Student: The surface this binder covers mixes helices, strands and loops, with acidic side chains among hydrophobic ones. It belongs to a barstar (barnase inhibitor) domain-containing protein from Intrasporangiaceae.

The target sequence, possibly one domain of that protein, is: MIRVLGPEVSIADVVREAQRHGGEVSVVPAGSTKAESIDLFAEVLDFPDWFGRNLDALADCLHDYAEEPHEDGLTRHLVWDGVAQLRREHPDGYEDITSVLEEVTADHDTFVVTVLDR

The starting minibinder, 68 residues long, is: SSLRDELLARFQNLINSYPYAEYFAPYLFKKLKERLAAAKSDEEKERAFEDFKSWLLKVLALYERMEQ

Predicted complex (target, then binder):
Amino acid sequence: MIRVLGPEVSIADVVREAQRHGGEVSVVPAGSTKAESIDLFAEVLDFPDWFGRNLDALADCLHDYAEEPHEDGLTRHLVWDGVAQLRREHPDGYEDITSVLEEVTADHDTFVVTVLDR
Amino acid sequence: SSLRDELLARFQNLINSYPYAEYFAPYLFKKLKERLAAAKSDEEKERAFEDFKSWLLKVLALYERMEQ
Repeated sequence: MIRVLGPEVSIADVVREAQRHGGEVSVVPAGSTKAESIDLFAEVLDFPDWFGRNLDALADCLHDYAEEPHEDGLTRHLVWDGVAQLRREHPDGYEDITSVLEEVTADHDTFVVTVLDR
Repeated sequence: SSLRDELLARFQNLINSYPYAEYFAPYLFKKLKERLAAAKSDEEKERAFEDFKSWLLKVLALYERMEQ
């Protein structure tokens, strides 16, 4: 399950809220295209050099990210920020990436995603 | 101080220089520390620092554009 919040919500408030619930917070900005957005996930989350730069590879690497060792009981919270342009101009790419994010959150109880639609 | 400590201090200074960098800092520091610990030479440590600096600046430029 992913949470989508509108432009009235500040990124600072989202990050502070996630940190208060414990765990690790990562912020990934959306790009202007699907391809740029996939590259930004890889760069911000430091995916391996062999990353294939496609949706299947993104899903695989996000599952690995969600499974990285961390303190028991703590969450790993991903904030996908600035998606409004991608959603308006490339809705299929936006839906493809959000479907991957939902898949990973469904498989990992301690992995949480917030999307900031701004 | 060691090269590791110098590079971490330089990265912290980069974070302090940009208004939105604090949102990325905890994860960035974790990953940079891991890469510096895994590095087998000073050249690998410097490469890791430059890679993380490069993408930090790229991301910050996206945020500056978004806020305008």

Tutor: Every structure and every effect on binding here is computed, not measured. Each design is built on, and compared with, the best so far, which we call the reference. Substitutions are always in the binder.

Student: The first design combines P26->Y, W55->N and V59->Y. P26, in helix 2, grazes target Q19, while W55 and V59, in helix 3, rest against target E43 and P29 respectively. How does binding change?

Tutor: It is predicted to erode severely, and the start remains the reference. No reliable binding pose emerges, so contacts cannot tell us which substitution is responsible.

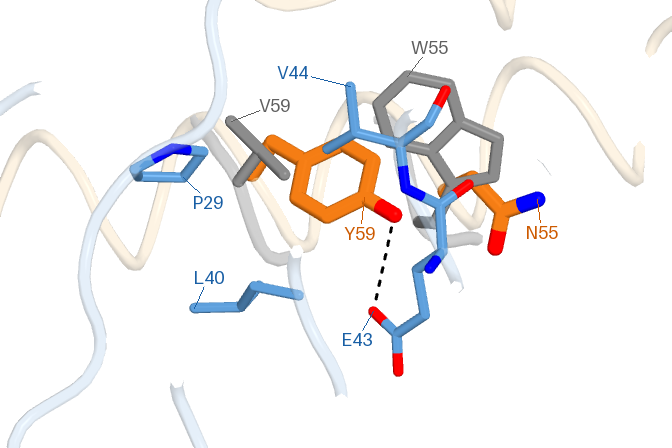
V59->Y and W55->N are shown with old side chains in gray, new ones in orange and target P29, L40, E43 and V44 in blue. Here and below, any dashes link polar atoms that lie close in one sampled model; some don't hold up in repeat predictions, and the text doesn't count them.

Student: F24, in helix 2, leans on target V27. Is F24->G expected to enhance or reduce affinity?

Tutor: It is expected to do neither, and is not kept. Glycine only brushes target V25, S26 and V27, while binder Y27 gains contact with target E68. The ring seems dispensable here.

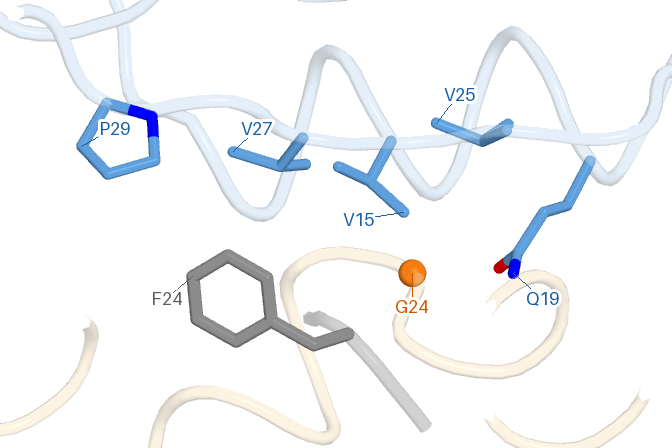
F24->G is shown with target V15, Q19, V25, V27 and P29.

Student: Does V59->R, replacing the valine against target P29, weaken the interaction?

Tutor: Yes, the predicted interaction weakens greatly, and the binder finds no convincing placement. A long, charged side chain probably fits poorly on this small hydrophobic patch. Valine stays.

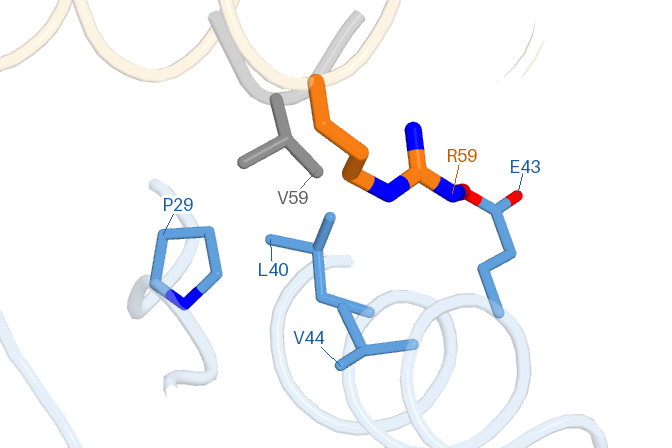
V59->R is shown with target P29, L40, E43 and V44.

Student: R35, in helix 2, forms a salt bridge with target D46. After R35->N, how well does the binder bind?

Tutor: Much less well, by prediction, so the reference stands. The pose becomes uncertain. Asparagine is short and neutral, so losing the charge pair is a plausible cause.

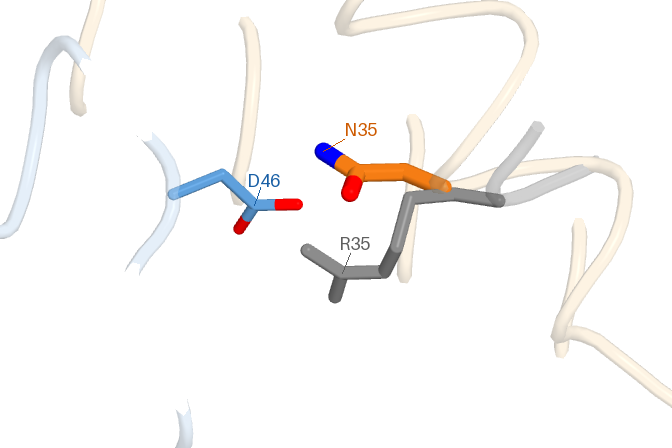
R35->N, laid onto the earlier design's pose, is shown with target D46.

Student: W55 lies against target E43. Does W55->K leave binding intact?

Tutor: Yes, and predicted binding improves greatly, making this the new reference. Lysine forms salt bridges with target E43 and D46, so a positive charge probably suits this acidic spot better than a ring. Binder Y27 and L28 also gain contact with target E68 and V44 respectively, while binder Y63 leaves target I11.

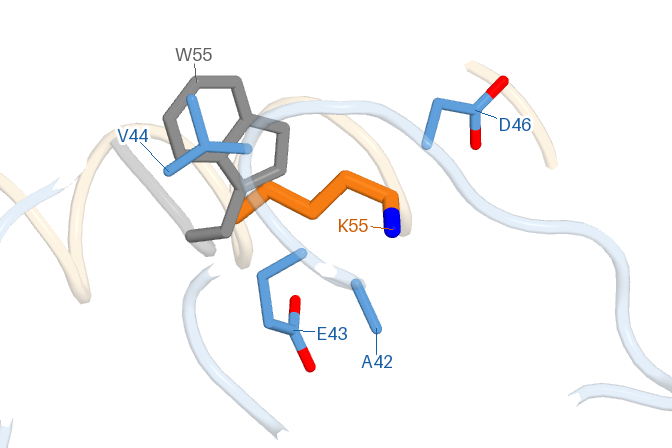
W55->K is shown with target A42, E43, V44 and D46.

Student: L62, in helix 3, now touches target P29 and L40. How does L62->V change binding?

Tutor: It boosts predicted binding greatly, and joins K55 in the reference. Valine touches the same residues, so the contacts don't explain the gain. Perhaps a shorter side chain lets the helix settle more comfortably.

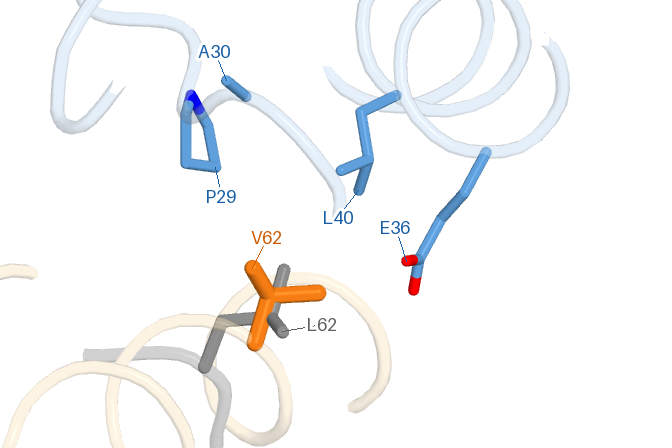
L62->V is shown with target P29, A30, E36 and L40.

Student: A48, in helix 3, has no lasting contact with the target. Should we expect A48->I to raise or lower affinity?

Tutor: Neither is expected, and alanine stays. Isoleucine does not engage the target either, which probably explains the indifference.

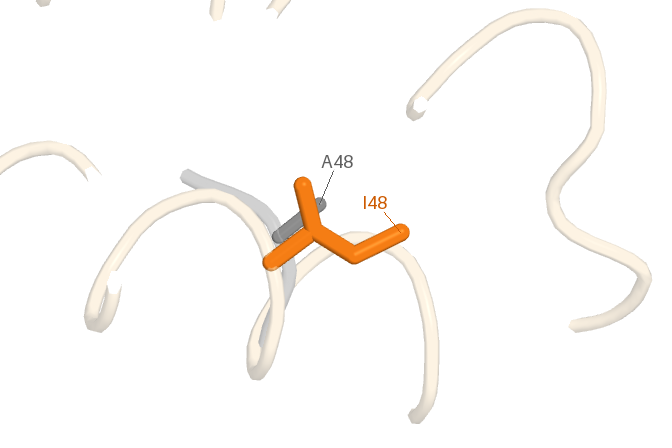
A48->I is shown with no target residue close enough to draw.

Student: Binder K55 pairs with target E43 and D46. Does K55->Y weaken the interaction?

Tutor: Yes, it weakens sharply in the prediction, so lysine stays. Tyrosine lies against target E43, as tryptophan does in the start, and both salt bridges vanish. With both rings faring worse than lysine, charge looks like the useful property.

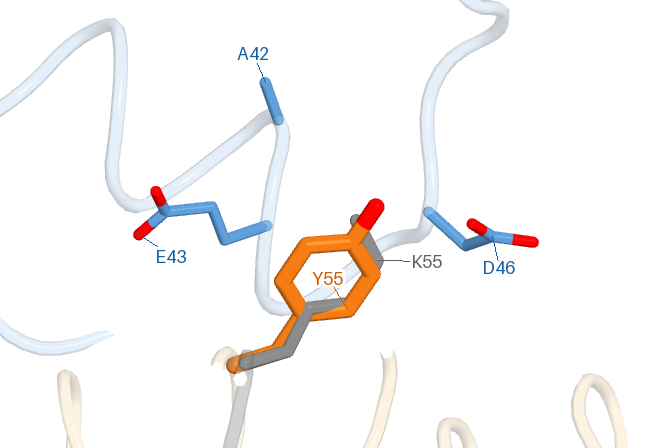
K55->Y is shown with target A42, E43 and D46.

Student: Binder R35 pairs with target D46, F52 in helix 3 rests against that same aspartate, and L60 in helix 3 has no regular target partner. After R35->K, F52->L and L60->A, how well does the design bind?

Tutor: Better than before, as modelled, and all three enter the reference. K35 keeps the bridge, L52 keeps the packing, and A60 stays off the target. Binder K55 now touches target E43 without a salt bridge, binder K31 loses its bridge to target E68, and binder F24 eases off target V27. Binder D51 also comes near the like charge of target D46. These shifts don't explain the gain, and no single substitution can take the credit.

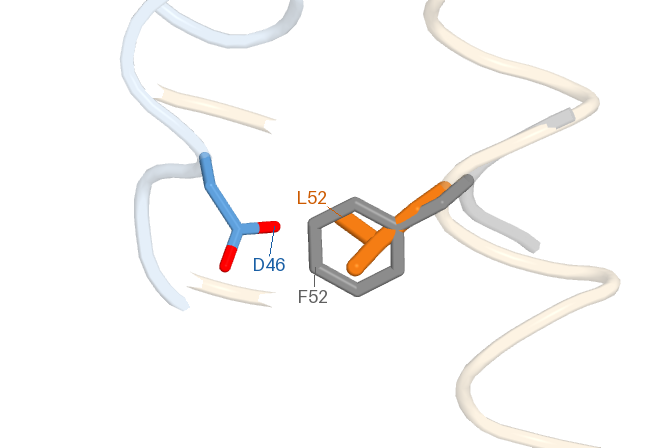
F52->L is shown with target D46.

Student: Next come Q12->L in helix 1, F29->Y in helix 2 and L52->P. Of the old residues, only L52 steadily touches the target, at D46. Do they leave binding intact?

Tutor: Yes, predicted binding is essentially untouched, and the reference stands. None of the new residues holds a target contact, while binder K31 regains its bridge to target E68. Packing from position 52 seems optional, though the other changes could mask a cost.

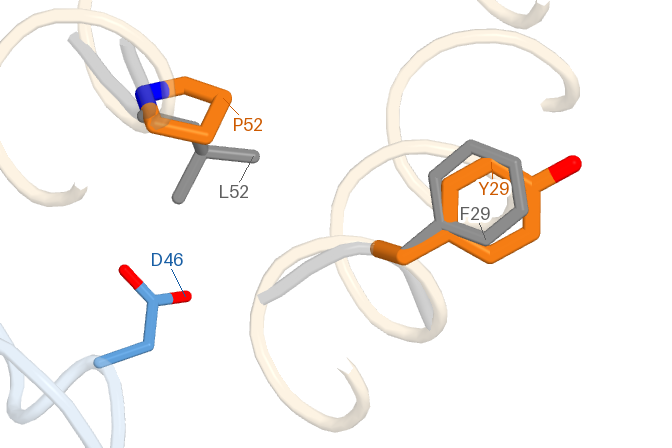
L52->P and F29->Y are shown with target D46.

Student: Binder F24 now only skims target V27 and V44. What does F24->V do to binding?

Tutor: It erodes predicted binding and is dropped. Valine actually packs against both residues, so lost contact is not the explanation. Since glycine is tolerated in the starting design, smaller size alone is unlikely to be the cause. Valine's branching near the backbone may sit awkwardly in this helix.

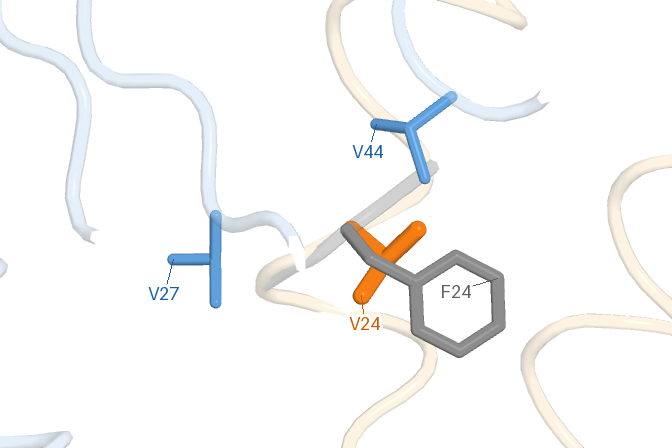
F24->V is shown with target V27 and V44.

Student: In helix 2, Y27 touches target L45, Y65 and E68, hydrogen bonding to the last, and L28 touches target V44. E67, in helix 3, pairs with target R118. Are Y27->M, L28->N and E67->L together expected to enhance or reduce affinity?

Tutor: They are expected to reduce it, so none is kept. M27 retains target L45 and Y65 but loses E68. N28 trades hydrophobic packing for a hydrogen bond to the backbone of target E43, and L67 loses the salt bridge. Binder K30 and K35 lose their bridges to target E24 and D46, although binder K31 gains one to D46. Any of these losses could contribute.

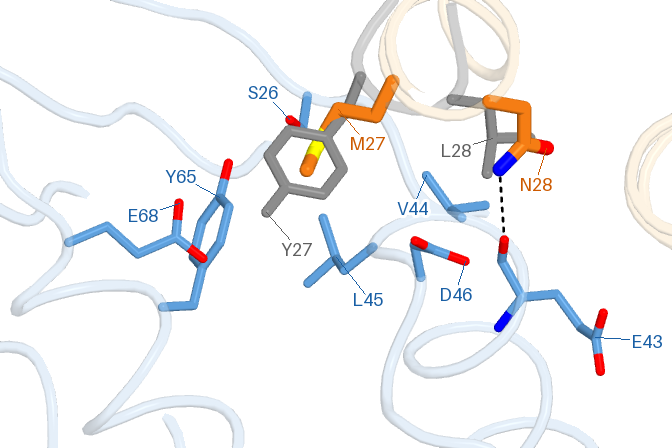
Y27->M and L28->N are shown with target residues including E43, V44, L45, Y65 and E68.

Student: Y23, in helix 2, nestles against target I11, A12, V15 and V27, with a backbone-to-backbone hydrogen bond to V27. Does Y23->F weaken the interaction?

Tutor: No, the computed interaction is essentially unaffected, and tyrosine stays. Phenylalanine keeps the hydrophobic contacts, though the backbone bond drops out. The ring probably matters more than its hydroxyl.

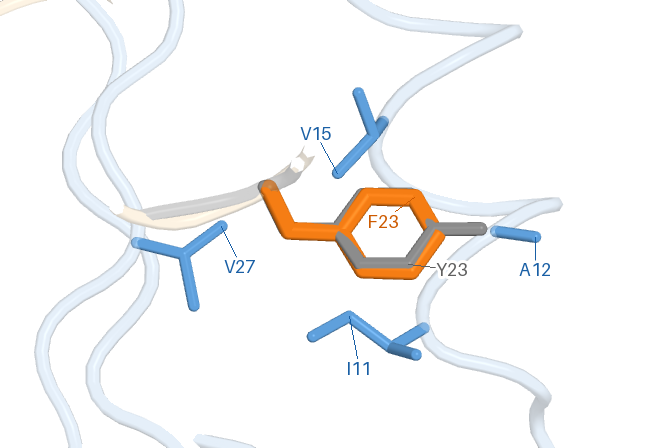
Y23->F is shown with target I11, A12, V15 and V27.

Student: E22, also in helix 2, makes no persistent target contact. After E22->P, how well does the binder bind?

Tutor: About as well as before, by prediction, so it is not adopted. Proline makes no lasting contact either. It often disrupts helices, but this position seems to accommodate it.

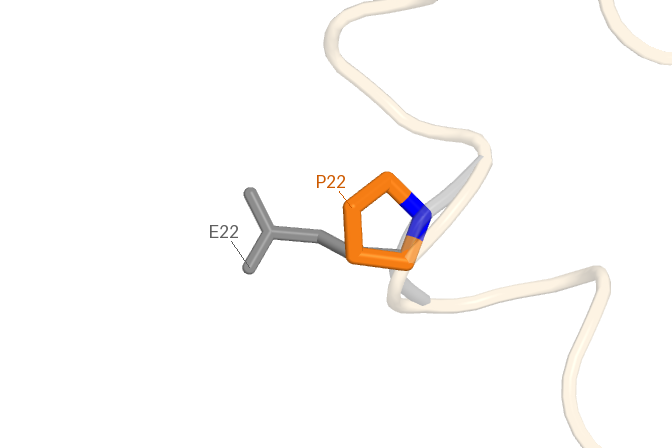
E22->P is shown with no target residue near enough to draw.

Student: Binder L52 rests against target D46. Does L52->R leave binding intact?

Tutor: Yes, modelled binding hardly moves, and leucine stays. Arginine forms a salt bridge with target D46 while binder K35 loses its own, so one bridge may simply replace another. Binder L28 also reaches that aspartate, binder D51 no longer sits close to it, and binder K55 hydrogen bonds to the backbone of target F47.

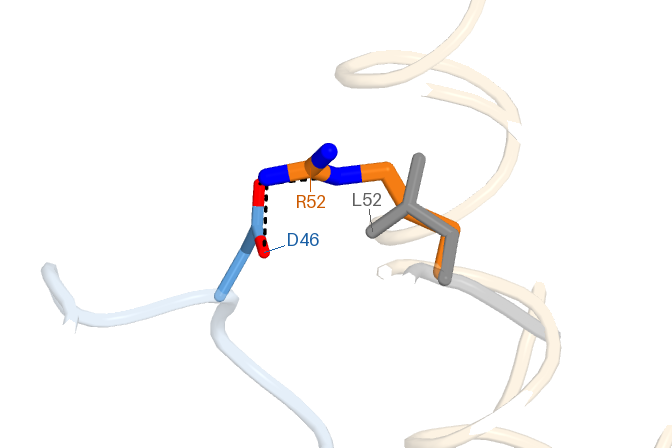
L52->R is shown with target D46.

Student: D51, in helix 3, puts a negative charge near target D46. How does D51->L change binding?

Tutor: It leaves predicted binding as is, and is not carried forward. Leucine removes the like-charge pairing without gaining a contact, which suggests that any repulsion costs little.

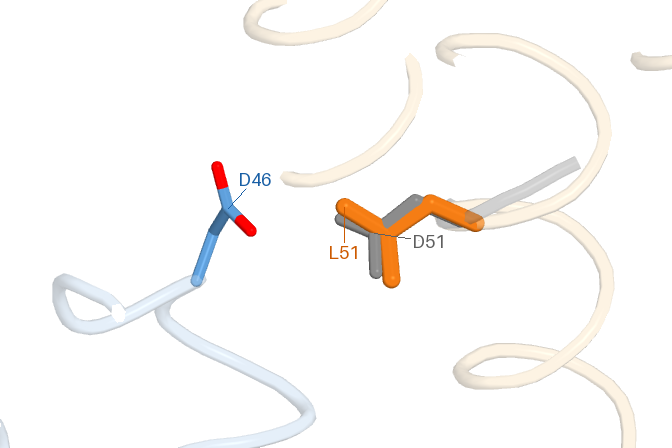
D51->L is shown with target D46.

Student: R4, in helix 1, has no steady partner on the target. Is R4->A expected to enhance or reduce affinity?

Tutor: It is expected to do neither, so the reference holds. Alanine also stays clear of the target. Positive charge seems to help only where it meets an acidic partner.

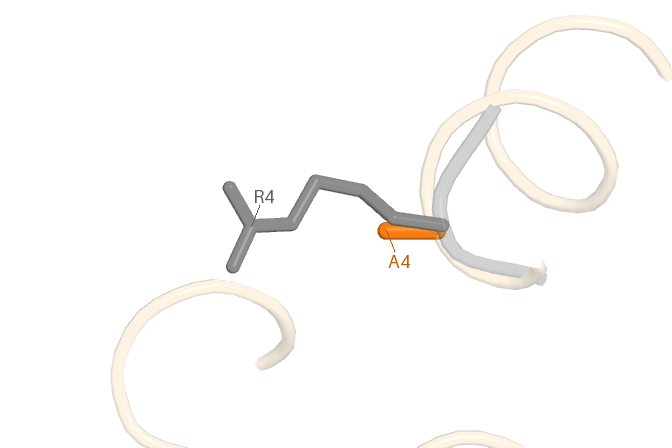
R4->A is shown with no target residue within drawing range.

Student: Consider E6->R in helix 1 with L52->I and L56->F in helix 3. Only L52 has a regular target contact, with D46. Do they weaken the interaction?

Tutor: No, it is predicted to be essentially unaffected, and none is kept. I52 just grazes target D46, while R6 and F56 remain unengaged. Again, position 52 looks permissive.

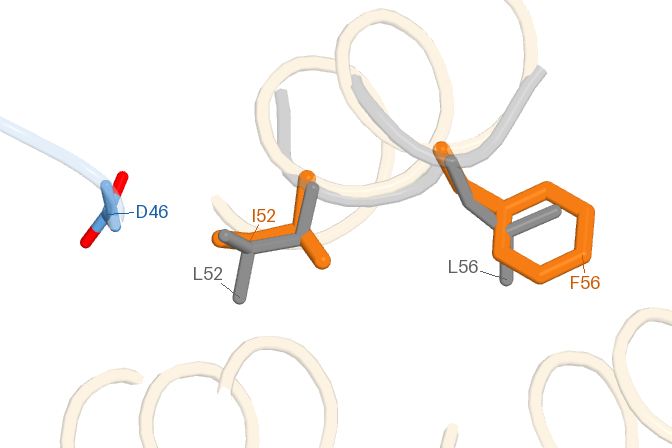
L52->I and L56->F are shown with target D46.

Student: Which design comes out best overall?

Tutor: The one carrying R35->K, F52->L, W55->K, L60->A and L62->V. It is predicted to bind far better than the start, with a confidently modelled interface.

Its sequence is: SSLRDELLARFQNLINSYPYAEYFAPYLFKKLKEKLAAAKSDEEKERAFEDLKSKLLKVAAVYERMEQ

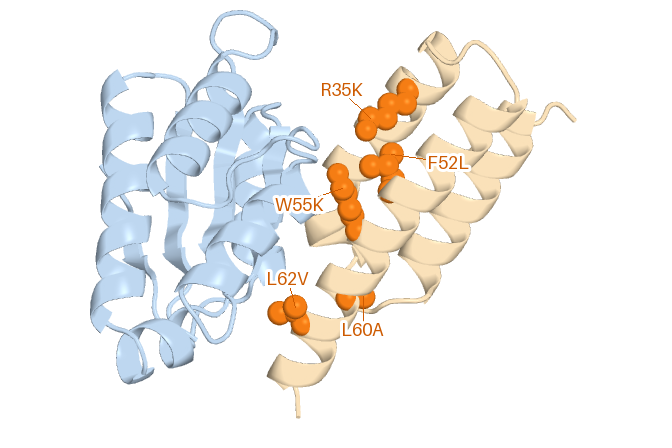
The whole final complex is shown with the target in pale blue, the binder in pale orange and side chains that differ from the start as orange spheres.

Student: So what does this target want from a binder?

Tutor: The predictions favor positive side chains on helices 2 and 3 facing target E43 and D46, especially lysine at binder position 55 and lysine or arginine at 35. They also favor compact hydrophobic residues, valine at 59 and 62, against the patch formed by target P29, L40 and V44.

Either tyrosine or phenylalanine at binder position 23 covers target I11, A12, V15 and V27. Keeping binder Y27, L28 and E67 is favored, though only as a group. Binder K30, K58 and R65 pair with target E24, E43 and E36, and binder Y63 hydrogen bonds to target D81, but no substitution tests those positions.

The predictions argue against an aromatic ring at binder position 55, arginine at 59, asparagine at 35 and valine at 24. They tolerate varied side chains at 52, and show little to gain from single substitutions away from the interface.